Client: Our target is a bacterial fluoroacetyl-CoA-specific thioesterase-like domain-containing protein, with this sequence: MLKQGLTGEAAMKVAKGNTAMEVGSGSVPVFATPMLVALMENAAINALKGQLEDGQTTVGMKVDVAHTAATPIDMTVTAHAELVEVEGRRLRFKVTAVDDAGPVGEGTHDRFVVDQAKFMAKVEQKSG

The starting nanobody is: QVQLQESGGGLVQPGGSLRLSCAASGFTISGYSLYWVRQAPEKGLEWVSTIYESGRTIYYKDSVKGRFTVSRDNAKNTLYLQMNSLKPEDAAQYYCAKRLSSPGPFLGRFLDNLYRGQGTQVTVSS

The two are predicted to dock like this:
Amino acid sequence: MLKQGLTGEAAMKVAKGNTAMEVGSGSVPVFATPMLVALMENAAINALKGQLEDGQTTVGMKVDVAHTAATPIDMTVTAHAELVEVEGRRLRFKVTAVDDAGPVGEGTHDRFVVDQAKFMAKVEQKSG
Amino acid sequence: QVQLQESGGGLVQPGGSLRLSCAASGFTISGYSLYWVRQAPEKGLEWVSTIYESGRTIYYKDSVKGRFTVSRDNAKNTLYLQMNSLKPEDAAQYYCAKRLSSPGPFLGRFLDNLYRGQGTQVTVSS
């Protein structure tokens, strides 16, 4: 059941492959902001495990996140998501993240509940 | 006007427990994320735990996970830190804290933007 208060978590070790330098989002070898966003989305997806009906999934709609501290290679970043608003099929999460030195990011993330087959059928129409 | 006052520190043996309290005045804690930080002699300030406004999102530094539990009582305007299985490396001045304002991206460290109380001393010795 989709209700306020659902929580989820995800973690990622910083390595060469998820640094800003490597993914092309910056020039320094620290955890990339796009990878933080992806981690926070994964935390939100994890908050919904067992809460969706068969055939349903969610897709990301909006991300509004501040990345407030850098994390070096070999440290772990942990993200947490809490479902704070349910409006029809729109789900709003508060998202946060830390490393072992403290908070590194926070913001909001919206996801939309879709039927996966119907969603993909519409996407496939773009290909002809 | 805004005040955070820590209490509950003391001397314990390794393996012992203490419960720290942080009484807030001049603001209501219900609207804030709150933090525990600590500082050992001749060392920098170190983040220990964060508890968000709802109380549902809680983070701990890896070295204290499973031993420390943070909680908040919004009705009493108080933050708590239960410390179990204390180790010599946990000895420090402990502070509760709130964030001053929005931190600058990447240029600021989290620890540089805190309002914290005067602290309470935890000493762990055999």

Where does it sit?

Consultant: Against target strands carrying H80, E82, K94, T96, V98, P103 and E106, and the loops around T68 and D100. The nanobody meets them with CDR2, CDR3 and part of its framework. Numbering is sequential along each chain and follows no antibody scheme. All structures and binding outcomes here are computed, and none has been measured.

Client: Should the binder mutation F106L go into affinity maturation?

Consultant: It's optional; predicted binding seems unaffected. In CDR3, F106 rests against the target's H67, A69 and A70, whereas the smaller leucine makes no lasting contact. That suggests the ring contributes little overall. We stay with the starting design.

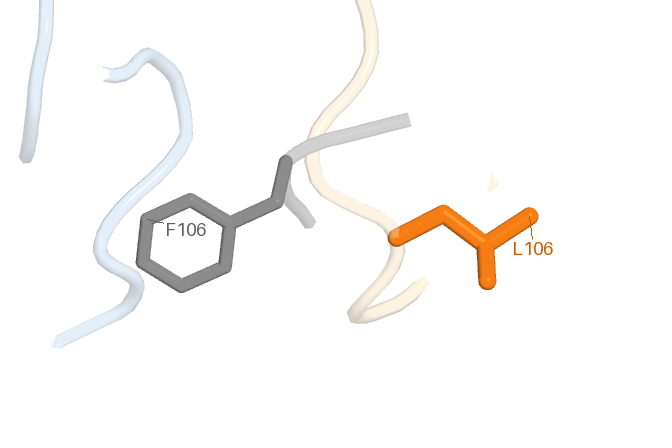
F106L, with the old binder laid onto the new pose, the old side chain gray and the new orange; target residues, blue in close-ups, are too distant to appear. Each close-up shows one of several predicted models, with close polar atoms joined by dashes; only those that persist from model to model count as bonds in the text.

Client: Is F110V a gain, a loss or neutral?

Consultant: A large predicted loss. F110, also in CDR3, lies against the target's P103, and aromatic rings pair well with proline. The valine variant cannot be placed reliably on the target, so I can only infer that a short, branched side chain fails to cover that surface.

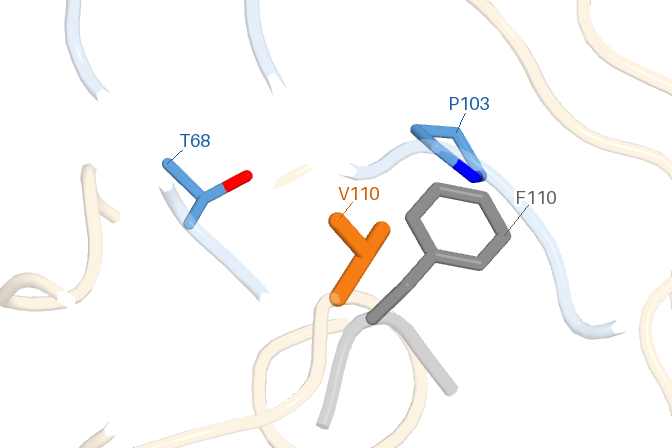
F110V beside the target's T68 and P103.

Client: Does F110W cost us anything in binding?

Consultant: Yes, predicted binding falls, though less than with valine. Tryptophan still offers an aromatic face for the target's P103, but the modelled complex is again uncertain. Perhaps the double ring is too bulky for a space that suits phenylalanine. F110 stays.

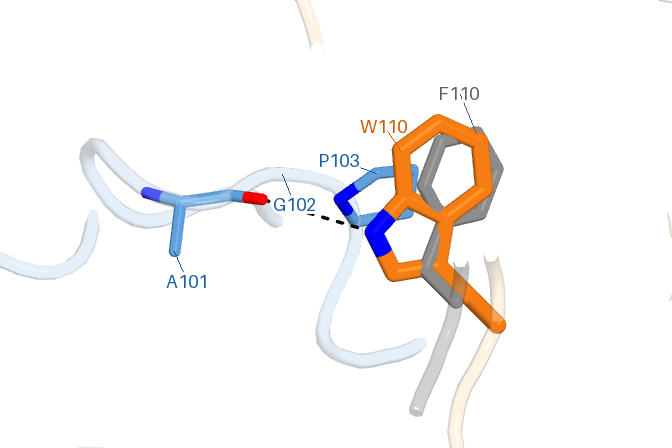
F110W with the target's A101, G102 and P103.

Client: Should we take P105S forward?

Consultant: No, it is expected to undermine binding. This CDR3 proline has no persistent contact with the target, and the serine variant has no dependable placement to inspect. An effect on loop shape is possible, but the contacts don't explain the result.

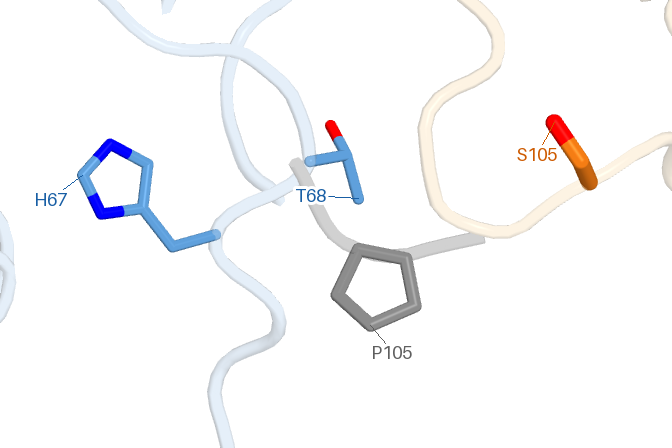
P105S laid onto the earlier design's pose, near the target's H67 and T68.

Client: How would you label T57I?

Consultant: A predicted gain. In CDR2, T57 touches the target's H80 and hydrogen-bonds to it. Isoleucine gives up that bond but lies against both H80 and E82. Even polar residues offer ring faces and carbon stems to a nonpolar neighbour, and the broader fit plausibly outweighs the lost bond. This becomes the best design so far.

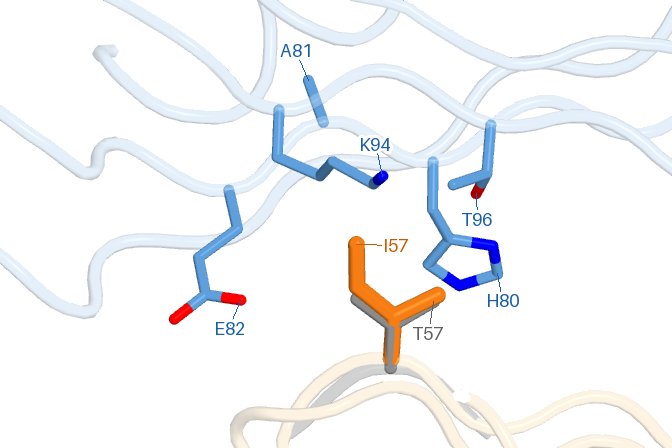
T57I among the target's H80, A81, E82, K94 and T96.

Client: On that background, is there a price for the binder's P103D?

Consultant: No, modelled binding holds. Neither proline nor aspartate at this CDR3 position keeps in touch with the target. The salt bridge from binder R99 to target E106 disappears, which hints that it is dispensable here. With nothing gained, we keep the proline.

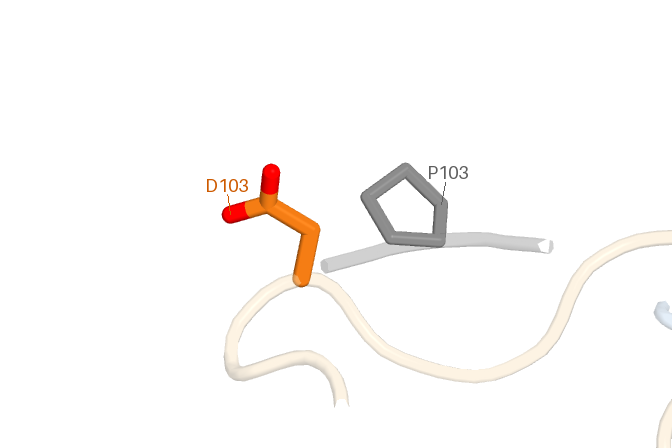
The binder's P103D, with the old binder laid onto the new pose and no target residue close enough to draw.

Client: Does Y59L belong in the next round?

Consultant: No, it seems to weaken binding in the predictions. Y59 in CDR2 spans the target's T78, H80, T96, A97 and V98, with hydrogen bonds to the backbones and side chains of H80 and T96. Leucine touches only H80 and V98 and cannot supply those bonds. Elsewhere, binder I57 picks up target T7, while binder Y52 loses target K94. The tyrosine's reach and hydroxyl probably both matter.

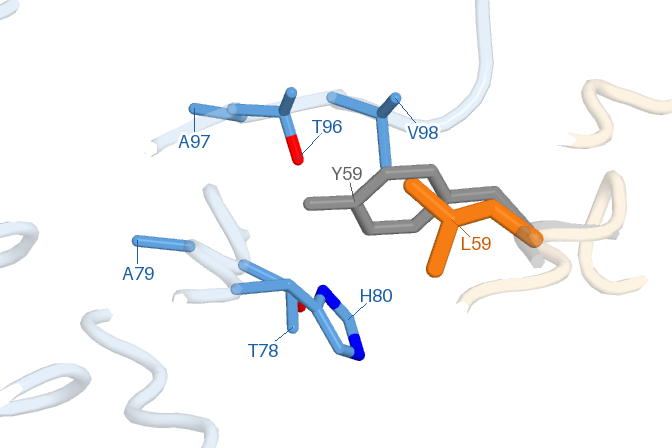
Y59L against the target's T78, H80, T96, A97 and V98.

Client: Gain, loss or neutral for I58Y?

Consultant: A computed gain. Isoleucine and tyrosine at this CDR2 position both merely graze the target's H80, so the contacts offer no explanation. The best design so far is now T57I/I58Y.

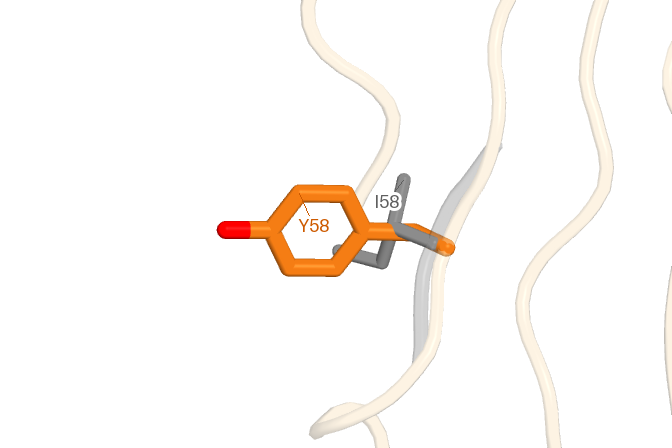
I58Y, with no target residue near enough to show.

Client: Do we give up any binding with P105Q?

Consultant: No, it is predicted to gain binding. Like proline, glutamine has no stable target contact. Since serine fares worse at this same position, simply removing proline can't be the reason; glutamine may influence CDR3 in a way the contacts don't reveal. We carry T57I/I58Y/P105Q forward.

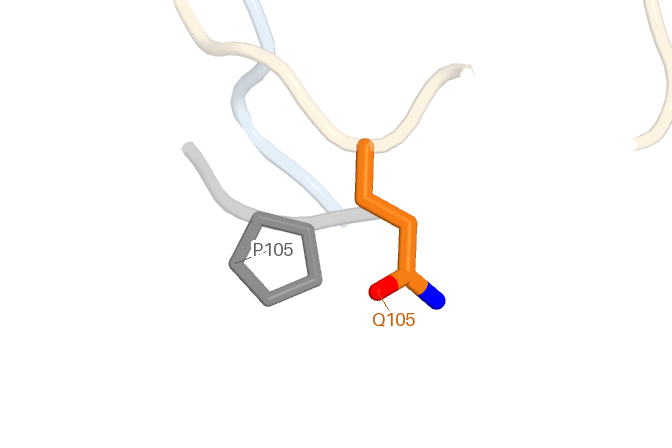
P105Q, with the old binder laid onto the new pose and no target residue within drawing range.

Client: Should Y59D join those mutations?

Consultant: No, it is expected to undermine binding severely. Of the tyrosine's whole network across the target's strands, aspartate retains only a contact with V98. The nanobody shifts position, and its Y52 leaves the target's K94. Like leucine, aspartate lacks the tyrosine's reach, and putting a charge in a space the ring occupied may add a further penalty.

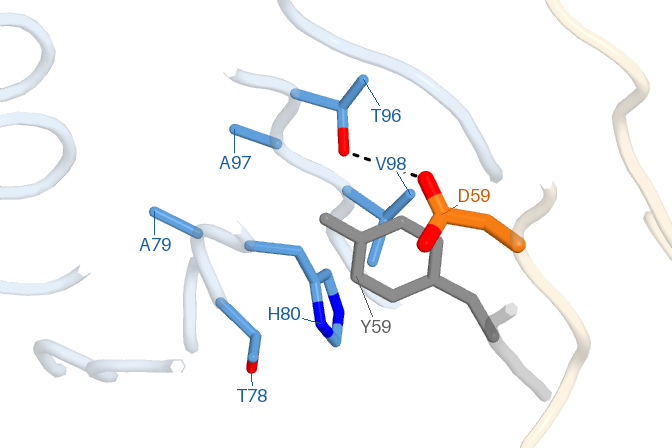
Y59D facing the target's T78, H80, T96, A97 and V98.

Client: Which label fits G108T?

Consultant: Neutral, by prediction. In the best design so far, G108 in CDR3 forms a backbone-to-backbone hydrogen bond with the target's T68. Threonine only brushes that residue, perhaps because it allows fewer backbone shapes than glycine. The bond appears not to be essential, but we retain G108.

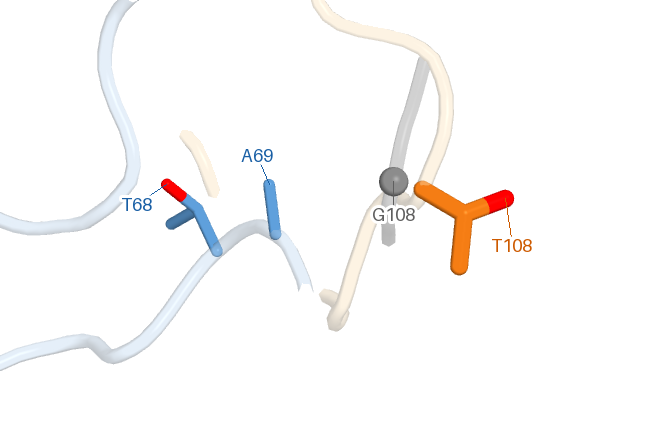
G108T next to the target's T68 and A69.

Client: Does I57P cost us anything?

Consultant: Yes, a great deal of predicted binding. Isoleucine contacts the target's H80 and E82, while proline contacts H80 and T96. The effects spread: binder W47 loses target V98, binder Y52 loses target K94, and binder S54 loses its hydrogen bond to target E82. Unlike threonine and isoleucine, proline locks the backbone and has no amide hydrogen, so it likely distorts this stretch of CDR2.

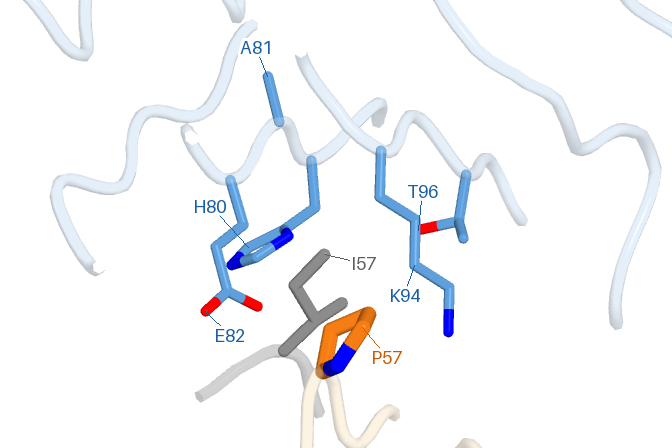
I57P with the target's H80, E82, K94 and T96.

Client: Should Y58I go into the design?

Consultant: It's optional; computed binding seems unaffected. Either residue only skims the target's H80. This reverses the earlier I58Y, now with Q105 present, so the tyrosine's advantage may depend on the background or be less firm than it first looks. The best design so far keeps Y58.

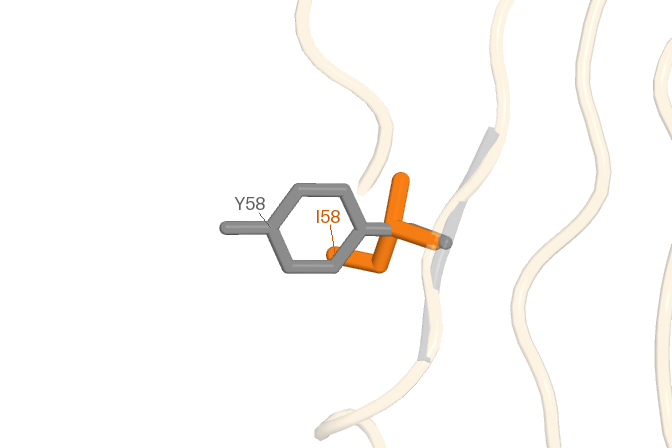
Y58I, with the target too far away to be drawn.

Client: How do you classify the binder's L100D?

Consultant: As a predicted loss. Neither side chain at this CDR3 position holds a contact with the target, so the interface gives no direct reason. Leucine might support the loop through nonpolar packing that a charged aspartate can't provide. We keep L100.

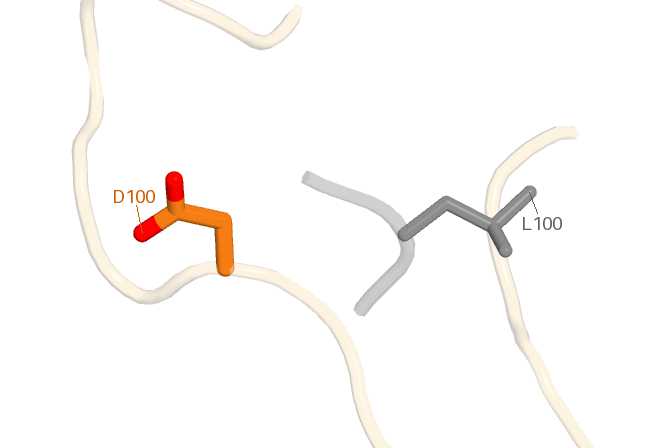
L100D, with the old binder laid onto the new pose and no target residue close enough to appear.

Client: Is there a binding cost to Y52K?

Consultant: Yes, a heavy one is predicted. Y52 in CDR2 leans on the target's K94 and T96. The lysine variant has no trustworthy bound arrangement, so its contacts are unknown. A reasonable inference is that the new positive charge sits poorly beside K94.

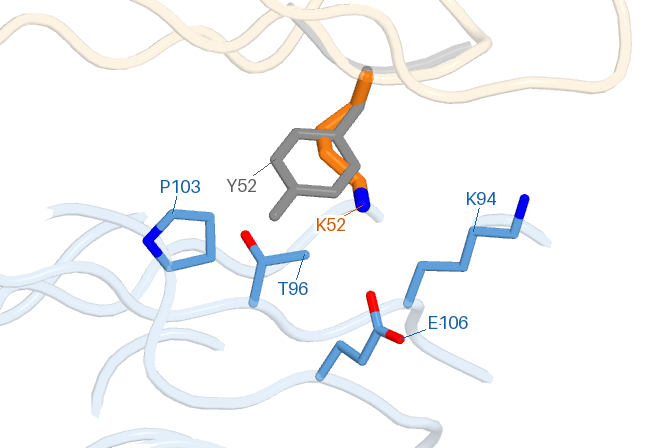
Y52K near the target's K94, T96, P103 and E106.

Client: Would you advance S54G?

Consultant: No, modelled binding drops sharply. S54 in CDR2 hydrogen-bonds to the target's E82, and glycine leaves no lasting contact. A hydroxyl is a good partner for a carboxylate, so losing it probably matters. Glycine may also loosen the CDR2 turn, and this round can't separate those effects.

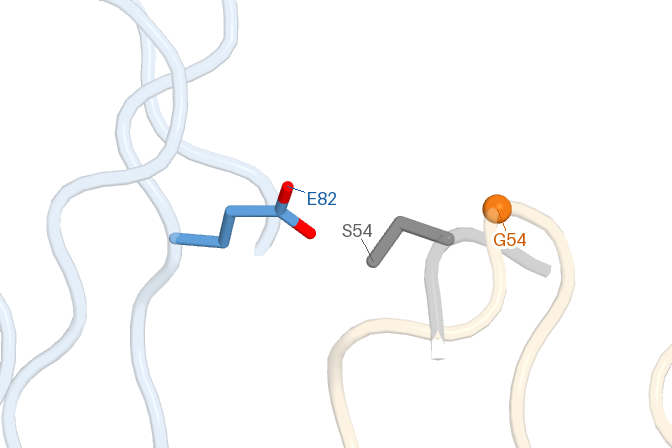
S54G opposite the target's E82.

Client: Is Y52R a gain, a loss or neutral?

Consultant: A large loss in the predictions. Tyrosine settles against the target's K94 and T96, whereas the arginine variant finds no convincing placement. Arginine and lysine are both long and positively charged, so their shared outcome supports the idea of repulsion from K94 without proving it.

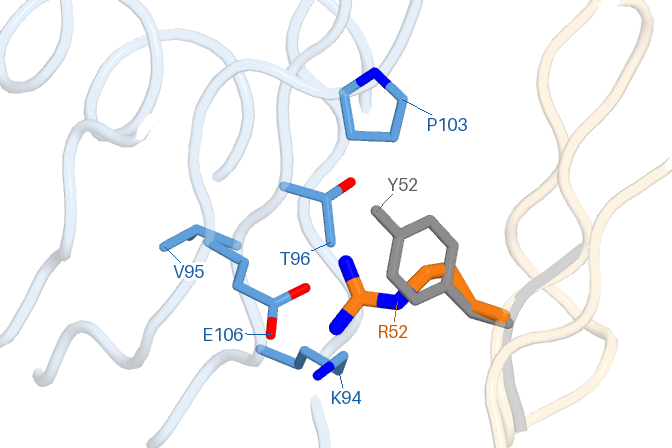
Y52R laid onto the earlier design's pose, near the target's K94, T96, P103 and E106.

Client: Do we sacrifice anything with Y52L?

Consultant: No, binding is expected to hold. Leucine meets the target's K94 and T96, as tyrosine does. Nearby, binder I57 trades target E82 for T7, and binder Y59 loses target A97. Taken with lysine and arginine, this suggests position 52 needs uncharged bulk more than a ring or hydroxyl. With no gain, Y52 stays.

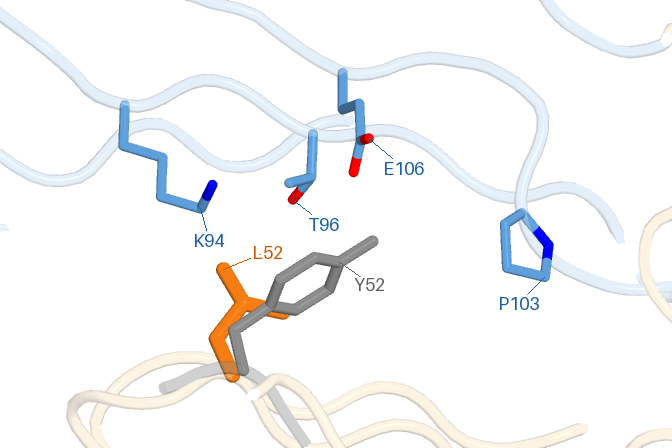
Y52L alongside the target's K94, T96, P103 and E106.

Client: Which design ranks best overall?

Consultant: T57I/I58Y/P105Q, which is predicted to bind far better than the start and has a confidently modelled interface. Its sequence is: QVQLQESGGGLVQPGGSLRLSCAASGFTISGYSLYWVRQAPEKGLEWVSTIYESGRIYYYKDSVKGRFTVSRDNAKNTLYLQMNSLKPEDAAQYYCAKRLSSPGQFLGRFLDNLYRGQGTQVTVSS

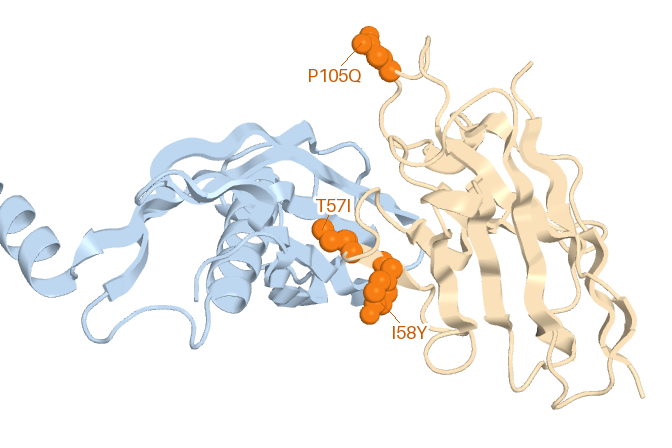
The whole final complex, with the target pale blue, the binder pale orange and the side chains of T57I/I58Y/P105Q as orange spheres.

Client: So what does this target want from a binder?

Consultant: The predictions favor a CDR2 fitted closely to the target's strands. That means tyrosine at binder position 59 to span the surface and hydrogen-bond with H80 and T96, isoleucine at 57 against H80 and E82, serine at 54 for E82, and tyrosine or leucine at 52 against K94 and T96. In CDR3, they favor phenylalanine at 110 on the target's P103. Binder Q105 and L100 are preferred for reasons the contacts don't show, as is Y58, less certainly.

Binder W47 covers the target's V98 and D100 through P103, while binder R56 and K61 form salt bridges with target E82 and D100, respectively, though no mutation tests these directly. Binder positions 103, 106 and 108 tolerate the substitutions tried.

The predictions argue against positive charge at binder position 52, glycine at 54, proline at 57, leucine or aspartate at 59, aspartate at 100, serine at 105, and valine or tryptophan at 110.